Designing an antibody against a Snodgrassella DUF2158 protein

The target is a DUF2158 domain-containing protein from Snodgrassella, possibly just one domain of it.

Target sequence: MNYPNGDEIRAGDILGLEGGMTGLVLCSFDSKDYLPEFDYEFWIDTCKTGIMVDTDVAGLIHYSEPNSNFKLLKRKSKNSLNTSVF

The binder is an antibody Fv, with residues numbered sequentially along each chain.

Starting design: VH: QVQLQESGPGLVKPSETLSLTCTVSGSSLRRFVVHWVRQPPGKGLEGLGVIWANGRTDYNSALMSRVTISKDNSKSQVSLKMSSLTAADTAVYYCARFIGPLGMDVWGQGTTVTVSS VL: DIQMTQSPSSLSASLGDRVTISCSASQGISNYLNWYQQKPDGTVKLLIYYASNLFSGVPSRFSGSGSGTDYTLTISSLQPEDIATYYCQQSNSFPYTFGGGTKLEIK

The site combines a helix bearing target Trp43 and Thr46, strands bearing Asp54, Leu60 and His62, and a loop through Val57 and Ala58. At the start, the heavy chain covers the strands and loop and reaches Trp43, while the light chain meets Thr46.

All structures here are computed, and every verdict on binding is a prediction drawn from a modelled interface rather than a measurement. Each variant is compared with the working design, the best so far.

True or false: would changing light Tyr49 to Ile boost affinity for the target?

Result: True, predicted affinity rises sharply. This framework tyrosine rests against target Thr46 and hydrogen-bonds to its backbone. Isoleucine keeps only the packing, but light Asn53 now bonds to that backbone, and light Tyr50 gains packing and a hydrogen bond with target His62, which heavy Pro101 leaves. Removing the ring may let these neighbours settle. This becomes the working design.

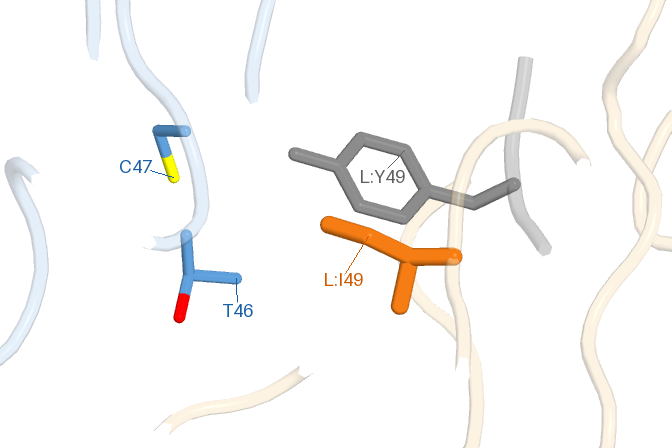
Light Tyr49 to Ile near target Thr46 and Cys47, with the old side chain gray, the new one orange and target residues blue. These views use one predicted model apiece and draw its polar contacts as dashes; only those that persist from model to model count as bonds in the text.

Does changing heavy Asn54 to Arg and light Asn53 to Phe raise, lower or preserve binding?

Result: It lowers predicted binding greatly. Heavy Asn54, in CDR-H2, lies against target Val57, while light Asn53, in CDR-L2, bonds to the Thr46 backbone and touches Lys48. Phenylalanine cannot make that side-chain bond, but the variant has no reliable placement, and neither replacement can be blamed alone.

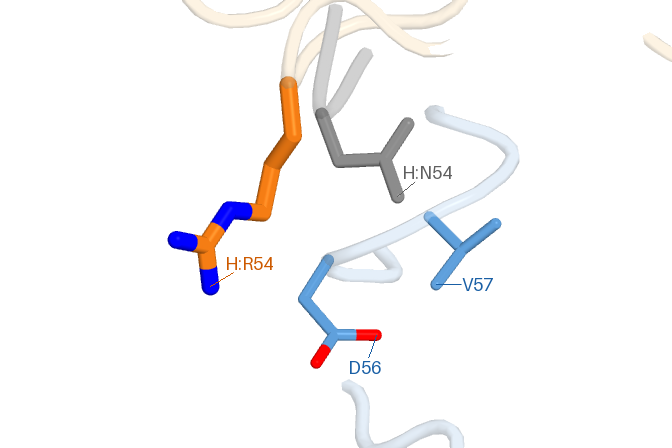
Heavy Asn54 to Arg near target Asp56 and Val57, with the variant laid onto the earlier design's pose.

How is the favourability of binding affected by heavy Leu102 to Met with light Asn53 to Ser?

Result: It drops steeply in the prediction. Heavy Leu102, in CDR-H3, nestles against target Trp43 and His62. Methionine is more flexible, and serine may be too short to reach the Thr46 backbone as light Asn53 does. With the docking uncertain, these remain guesses.

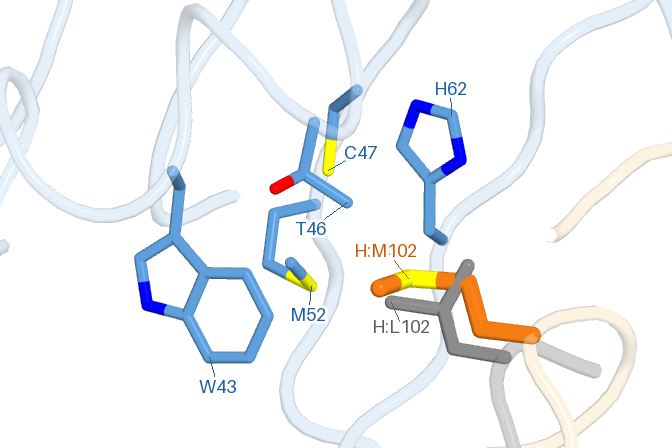
Heavy Leu102 to Met among target Trp43, Cys47, Met52 and His62.

Should we expect heavy Gly26 to Tyr to boost binding?

Result: No, expect essentially no change. Neither residue makes lasting contact with the target from this CDR-H1 position, so the ring seems to have nothing to grip. Glycine stays.

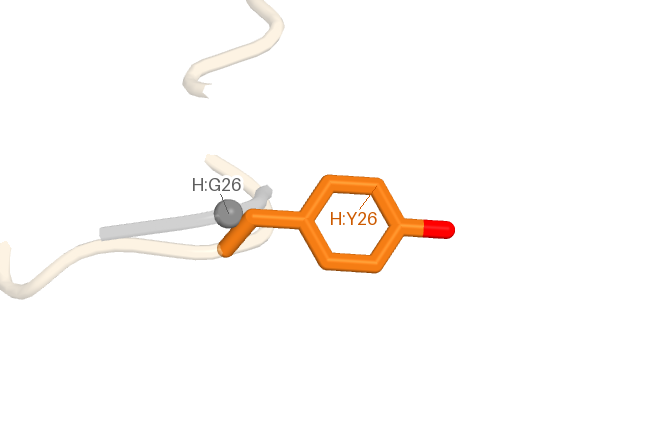
Heavy Gly26 to Tyr, with no target residue close enough to be drawn.

How would you characterise the binding outcome of heavy Arg31 to Tyr?

Result: Predicted binding is severely impaired. The CDR-H1 arginine lies against target Asp54 and forms a salt bridge with it. Uncharged tyrosine only grazes target Leu60, and the binder shifts, suggesting that the charge pair anchors this end of the interface.

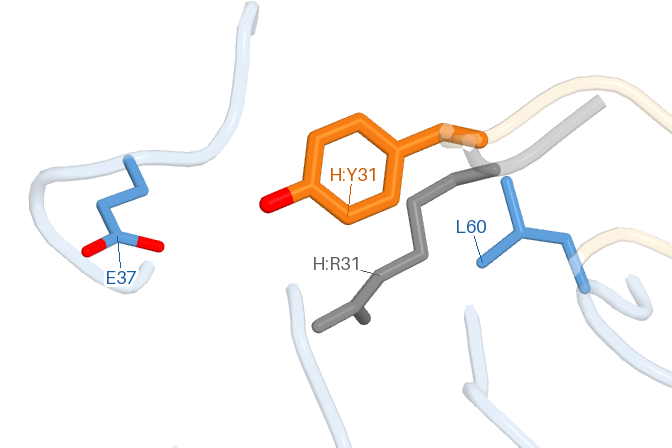
Heavy Arg31 to Tyr near target Glu37 and Leu60, with the old binder laid onto the new pose.

True or false: would heavy Leu102 to Ile boost affinity?

Result: True, predicted affinity goes up. Both isomers sit against target Trp43 and His62, so the contacts do not explain the gain. Isoleucine branches nearer the backbone and may fit those rings more snugly. It joins the working design.

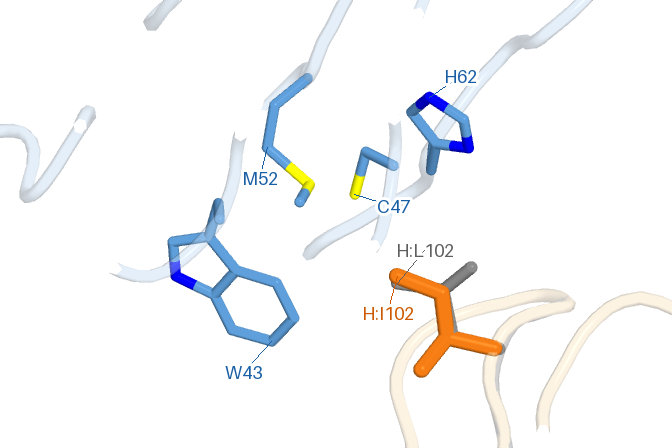
Heavy Leu102 to Ile among target Trp43, Cys47, Met52 and His62.

Does heavy Ile102 to Met raise, lower or preserve binding?

Result: It lowers predicted binding substantially. Methionine keeps target Trp43 and His62 and even reaches Cys47, so touching more is no guarantee of a better fit. The spot appears to prefer a compact, branched side chain to a long, flexible one. Isoleucine stays.

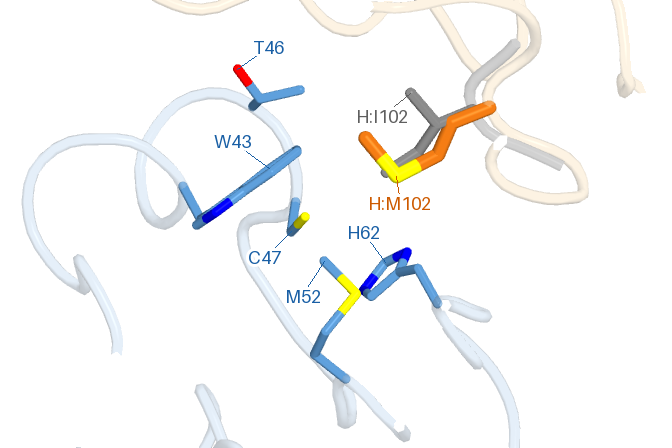
Heavy Ile102 to Met among target Trp43, Cys47, Met52 and His62.

How is the favourability of binding affected by heavy Gly100 to Ile?

Result: It is about the same in the model. This CDR-H3 residue pairs backbone to backbone with target Leu60 and His62, before and after. Isoleucine adds packing on target Ile61, and heavy Pro101 regains His62, without net benefit. The backbone probably does the important work, and glycine is retained.

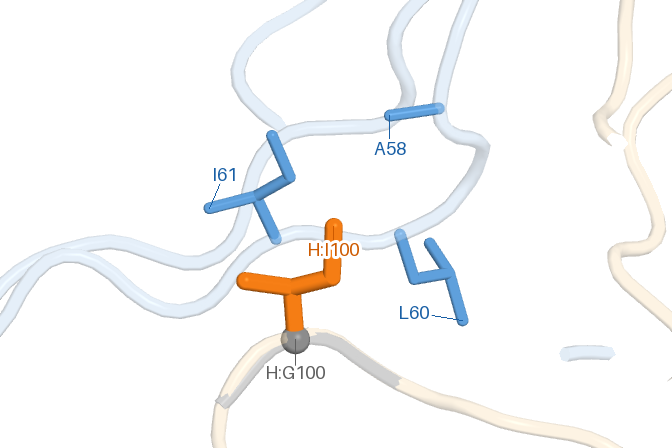
Heavy Gly100 to Ile near target Ala58, Leu60 and Ile61.

Should we expect heavy Arg31 to Tyr with heavy Asn54 to Ala to boost binding?

Result: No, expect a decline. The salt bridge disappears, and tyrosine merely brushes target Asp54, Gly59 and Leu60. Heavy Ala54 keeps its contact with target Val57 and adds a backbone hydrogen bond there. The tyrosine is the likelier culprit, given its earlier showing alone.

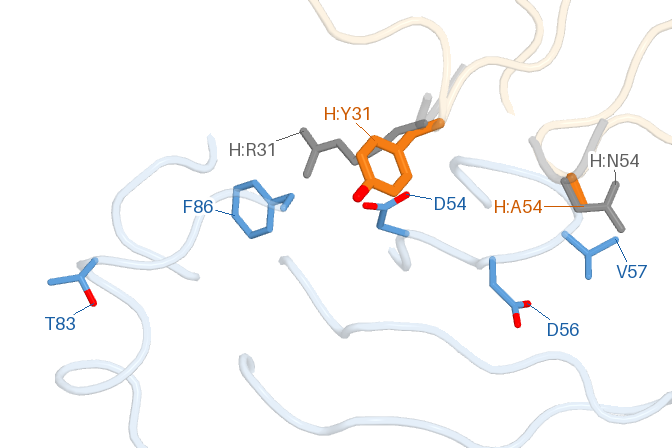
Heavy Arg31 to Tyr and heavy Asn54 to Ala near target Asp54, Asp56, Val57 and Phe86.

How would you characterise the binding outcome of heavy Asn54 to Asp?

Result: Predicted binding is essentially unchanged. Aspartate has nearly the shape of asparagine and leans on target Val57 just as it does. The added charge seems to matter little, and the working design stands.

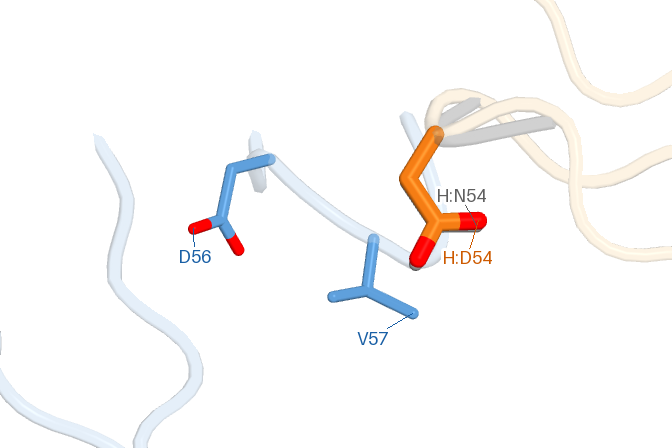
Heavy Asn54 to Asp beside target Asp56 and Val57.

True or false: would heavy Trp52 to Met boost affinity?

Result: False; predicted affinity stays about level. Both side chains cover target Ala58 from CDR-H2, and so small a patch may not need a large ring. Elsewhere, light Leu54 loses its backbone hydrogen bond to target Thr46 at no evident cost. Tryptophan remains.

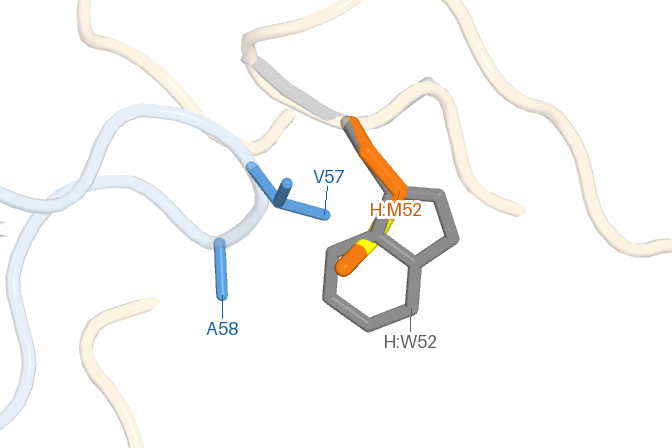
Heavy Trp52 to Met beside target Val57 and Ala58.

Does heavy Asp105 to Thr with light Ile49 to Ser raise, lower or preserve binding?

Result: It raises predicted binding. Heavy residue 105, in CDR-H3, only skims target Trp43 in either form, and light Ser49 nearly lets go of target Thr46. Light Asn53 now packs against Thr46 and heavy Pro101 against His62, though light Ser56 loses a backbone bond to Thr46. Extra room near the helix or removal of a negative charge could help, but the two cannot be separated. Both replacements enter the working design.

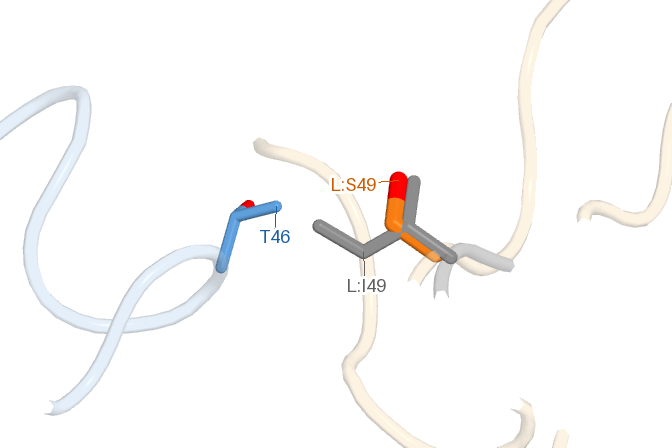
Light Ile49 to Ser beside target Thr46.

How is the favourability of binding affected by heavy Arg31 to Tyr with heavy Asn54 to Leu?

Result: It is predicted to fall a long way. In the working design, heavy Arg31 bridges to target Asp54, touches Asp56 and bonds to the Thr55 backbone, while heavy Asn54 meets Val57. The variant finds no convincing pose. Losing arginine could suffice, leaving leucine's own effect unknown.

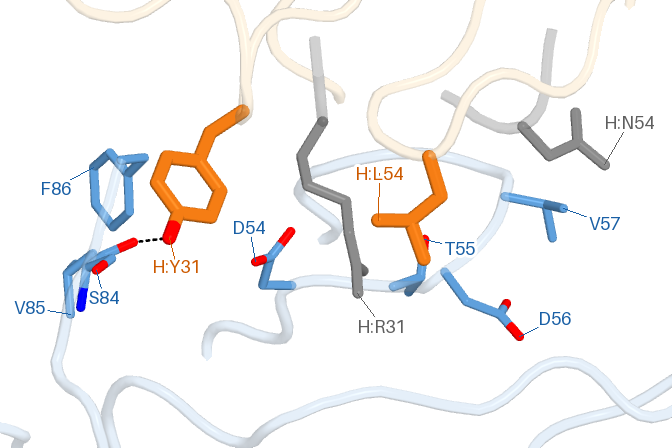
Heavy Arg31 to Tyr and heavy Asn54 to Leu near target Asp54, Thr55, Asp56 and Val57.

Should we expect light Asn53 to Ile to boost binding?

Result: No, expect weaker binding. Isoleucine still contacts target Thr46 and Lys48 but cannot hydrogen-bond to the Thr46 backbone. Light Leu54 also loses its bond to Thr46, and light Tyr50 its bond to the His62 backbone. Gains by heavy Arg31, Ala53 and Ile102 do not compensate, suggesting that the amide supports a polar network. Asparagine stays.

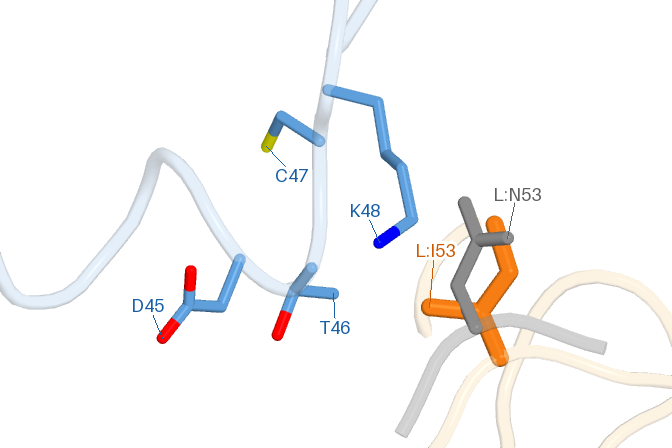
Light Asn53 to Ile near target Asp45, Thr46, Cys47 and Lys48.

How would you characterise the binding outcome of heavy Arg31 to Tyr with light Ser49 to Tyr?

Result: Predicted binding is badly impaired. The pair removes the charge partner of target Asp54 and restores a bulky ring where serine hardly touches Thr46. No dependable pose emerges. Earlier variants count against both tyrosines, but their shares here are unknown.

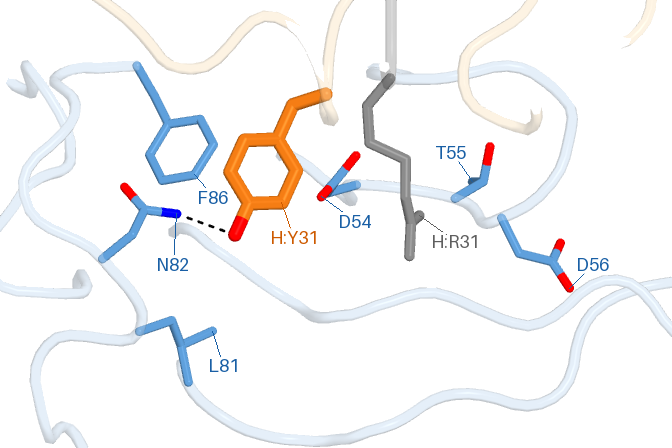
Heavy Arg31 to Tyr near target Asp54, Thr55, Asp56 and Phe86.

True or false: would heavy Ala53 to Pro with light Tyr50 to Pro boost affinity?

Result: False; predicted affinity goes down. Heavy Ala53 makes a backbone hydrogen bond with target Val57. Proline, which lacks a backbone NH, instead rests on Val57 and Ala58, and heavy Val33 and Asn54 lose their hold on that loop. Light Tyr50 bonds to target His62 and packs against it and Ser64, whereas proline just grazes Thr46. Either loss could explain the decline.

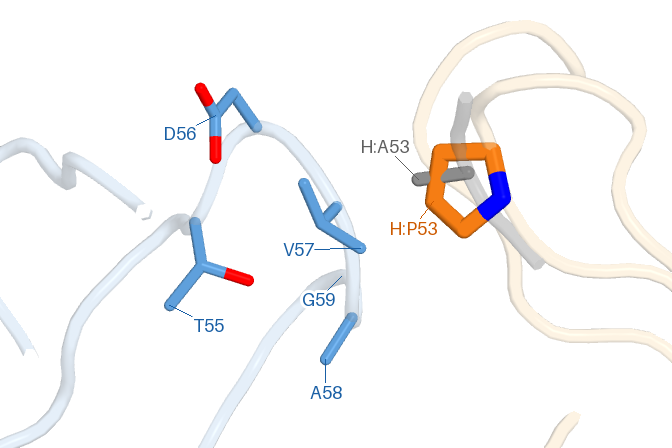
Heavy Ala53 to Pro near target Asp56, Val57, Ala58 and Gly59.

Does heavy Ser28 to Leu raise, lower or preserve binding?

Result: It roughly preserves predicted binding. The CDR-H1 serine scarcely reaches target Val85, and leucine makes no consistent contact. The position looks peripheral, and serine is kept.

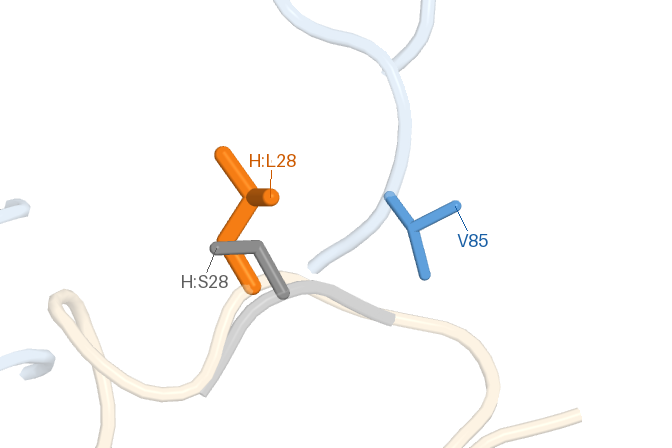
Heavy Ser28 to Leu near target Val85.

How is the favourability of binding affected by heavy Asn54 to Asp in the present working design?

Result: It is again about level in the model. Both residues lie against target Val57, so their similar shape seems to count for more than their charge. Asparagine remains.

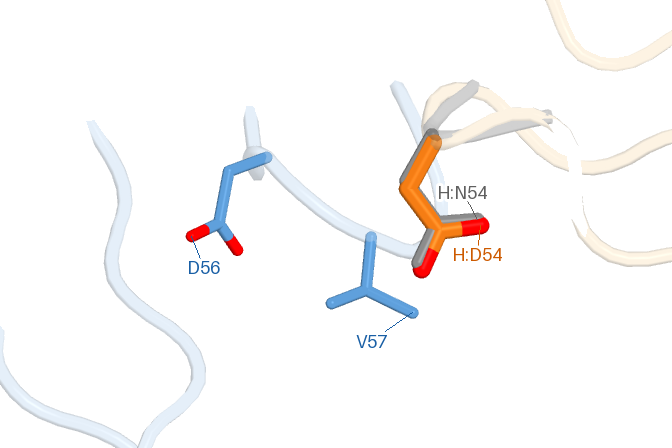
Heavy Asn54 to Asp next to target Asp56 and Val57.

The best design overall carries light Tyr49 to Ser, heavy Leu102 to Ile and heavy Asp105 to Thr. It is predicted to bind far better than the start, with a confidently modelled interface.

Final design: VH: QVQLQESGPGLVKPSETLSLTCTVSGSSLRRFVVHWVRQPPGKGLEGLGVIWANGRTDYNSALMSRVTISKDNSKSQVSLKMSSLTAADTAVYYCARFIGPIGMTVWGQGTTVTVSS VL: DIQMTQSPSSLSASLGDRVTISCSASQGISNYLNWYQQKPDGTVKLLISYASNLFSGVPSRFSGSGSGTDYTLTISSLQPEDIATYYCQQSNSFPYTFGGGTKLEIK

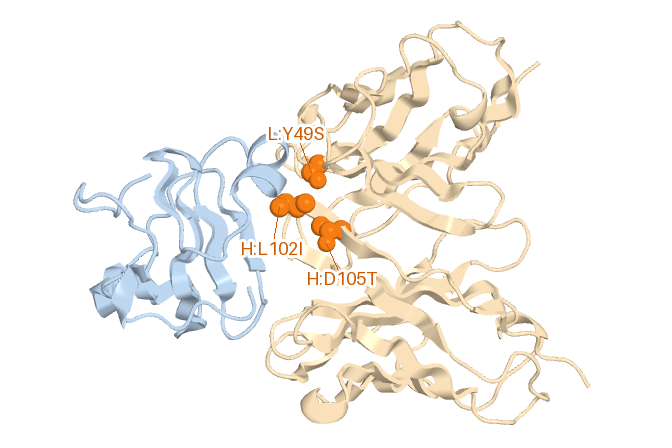
The whole final complex, with the target pale blue, the binder pale orange and side chains that differ from the start as orange spheres.

What, then, does this target want? The predictions favour a positive side chain, arginine at heavy 31, facing target Asp54, and a compact, branched hydrophobic one, isoleucine at heavy 102, against Trp43 and His62. They favour the amide of light Asn53 at the Thr46 backbone, with something smaller than tyrosine at light 49. Serine there does best, though only in company with heavy Thr105.

The favoured interface also keeps backbone pairing from heavy Gly100 to target Leu60 and His62, and from heavy Ala53 to Val57. Light Tyr50 holds His62, while heavy Ile99 and light Phe55, neither of them varied, add hydrophobic cover over Trp43.

The predictions argue against tyrosine at heavy 31 or light 49, methionine at heavy 102, isoleucine at light 53, and paired prolines at heavy 53 and light 50. Extra bulk at heavy 26, 28 or 100 brings no expected gain, nor does methionine at heavy 52 or aspartate at heavy 54.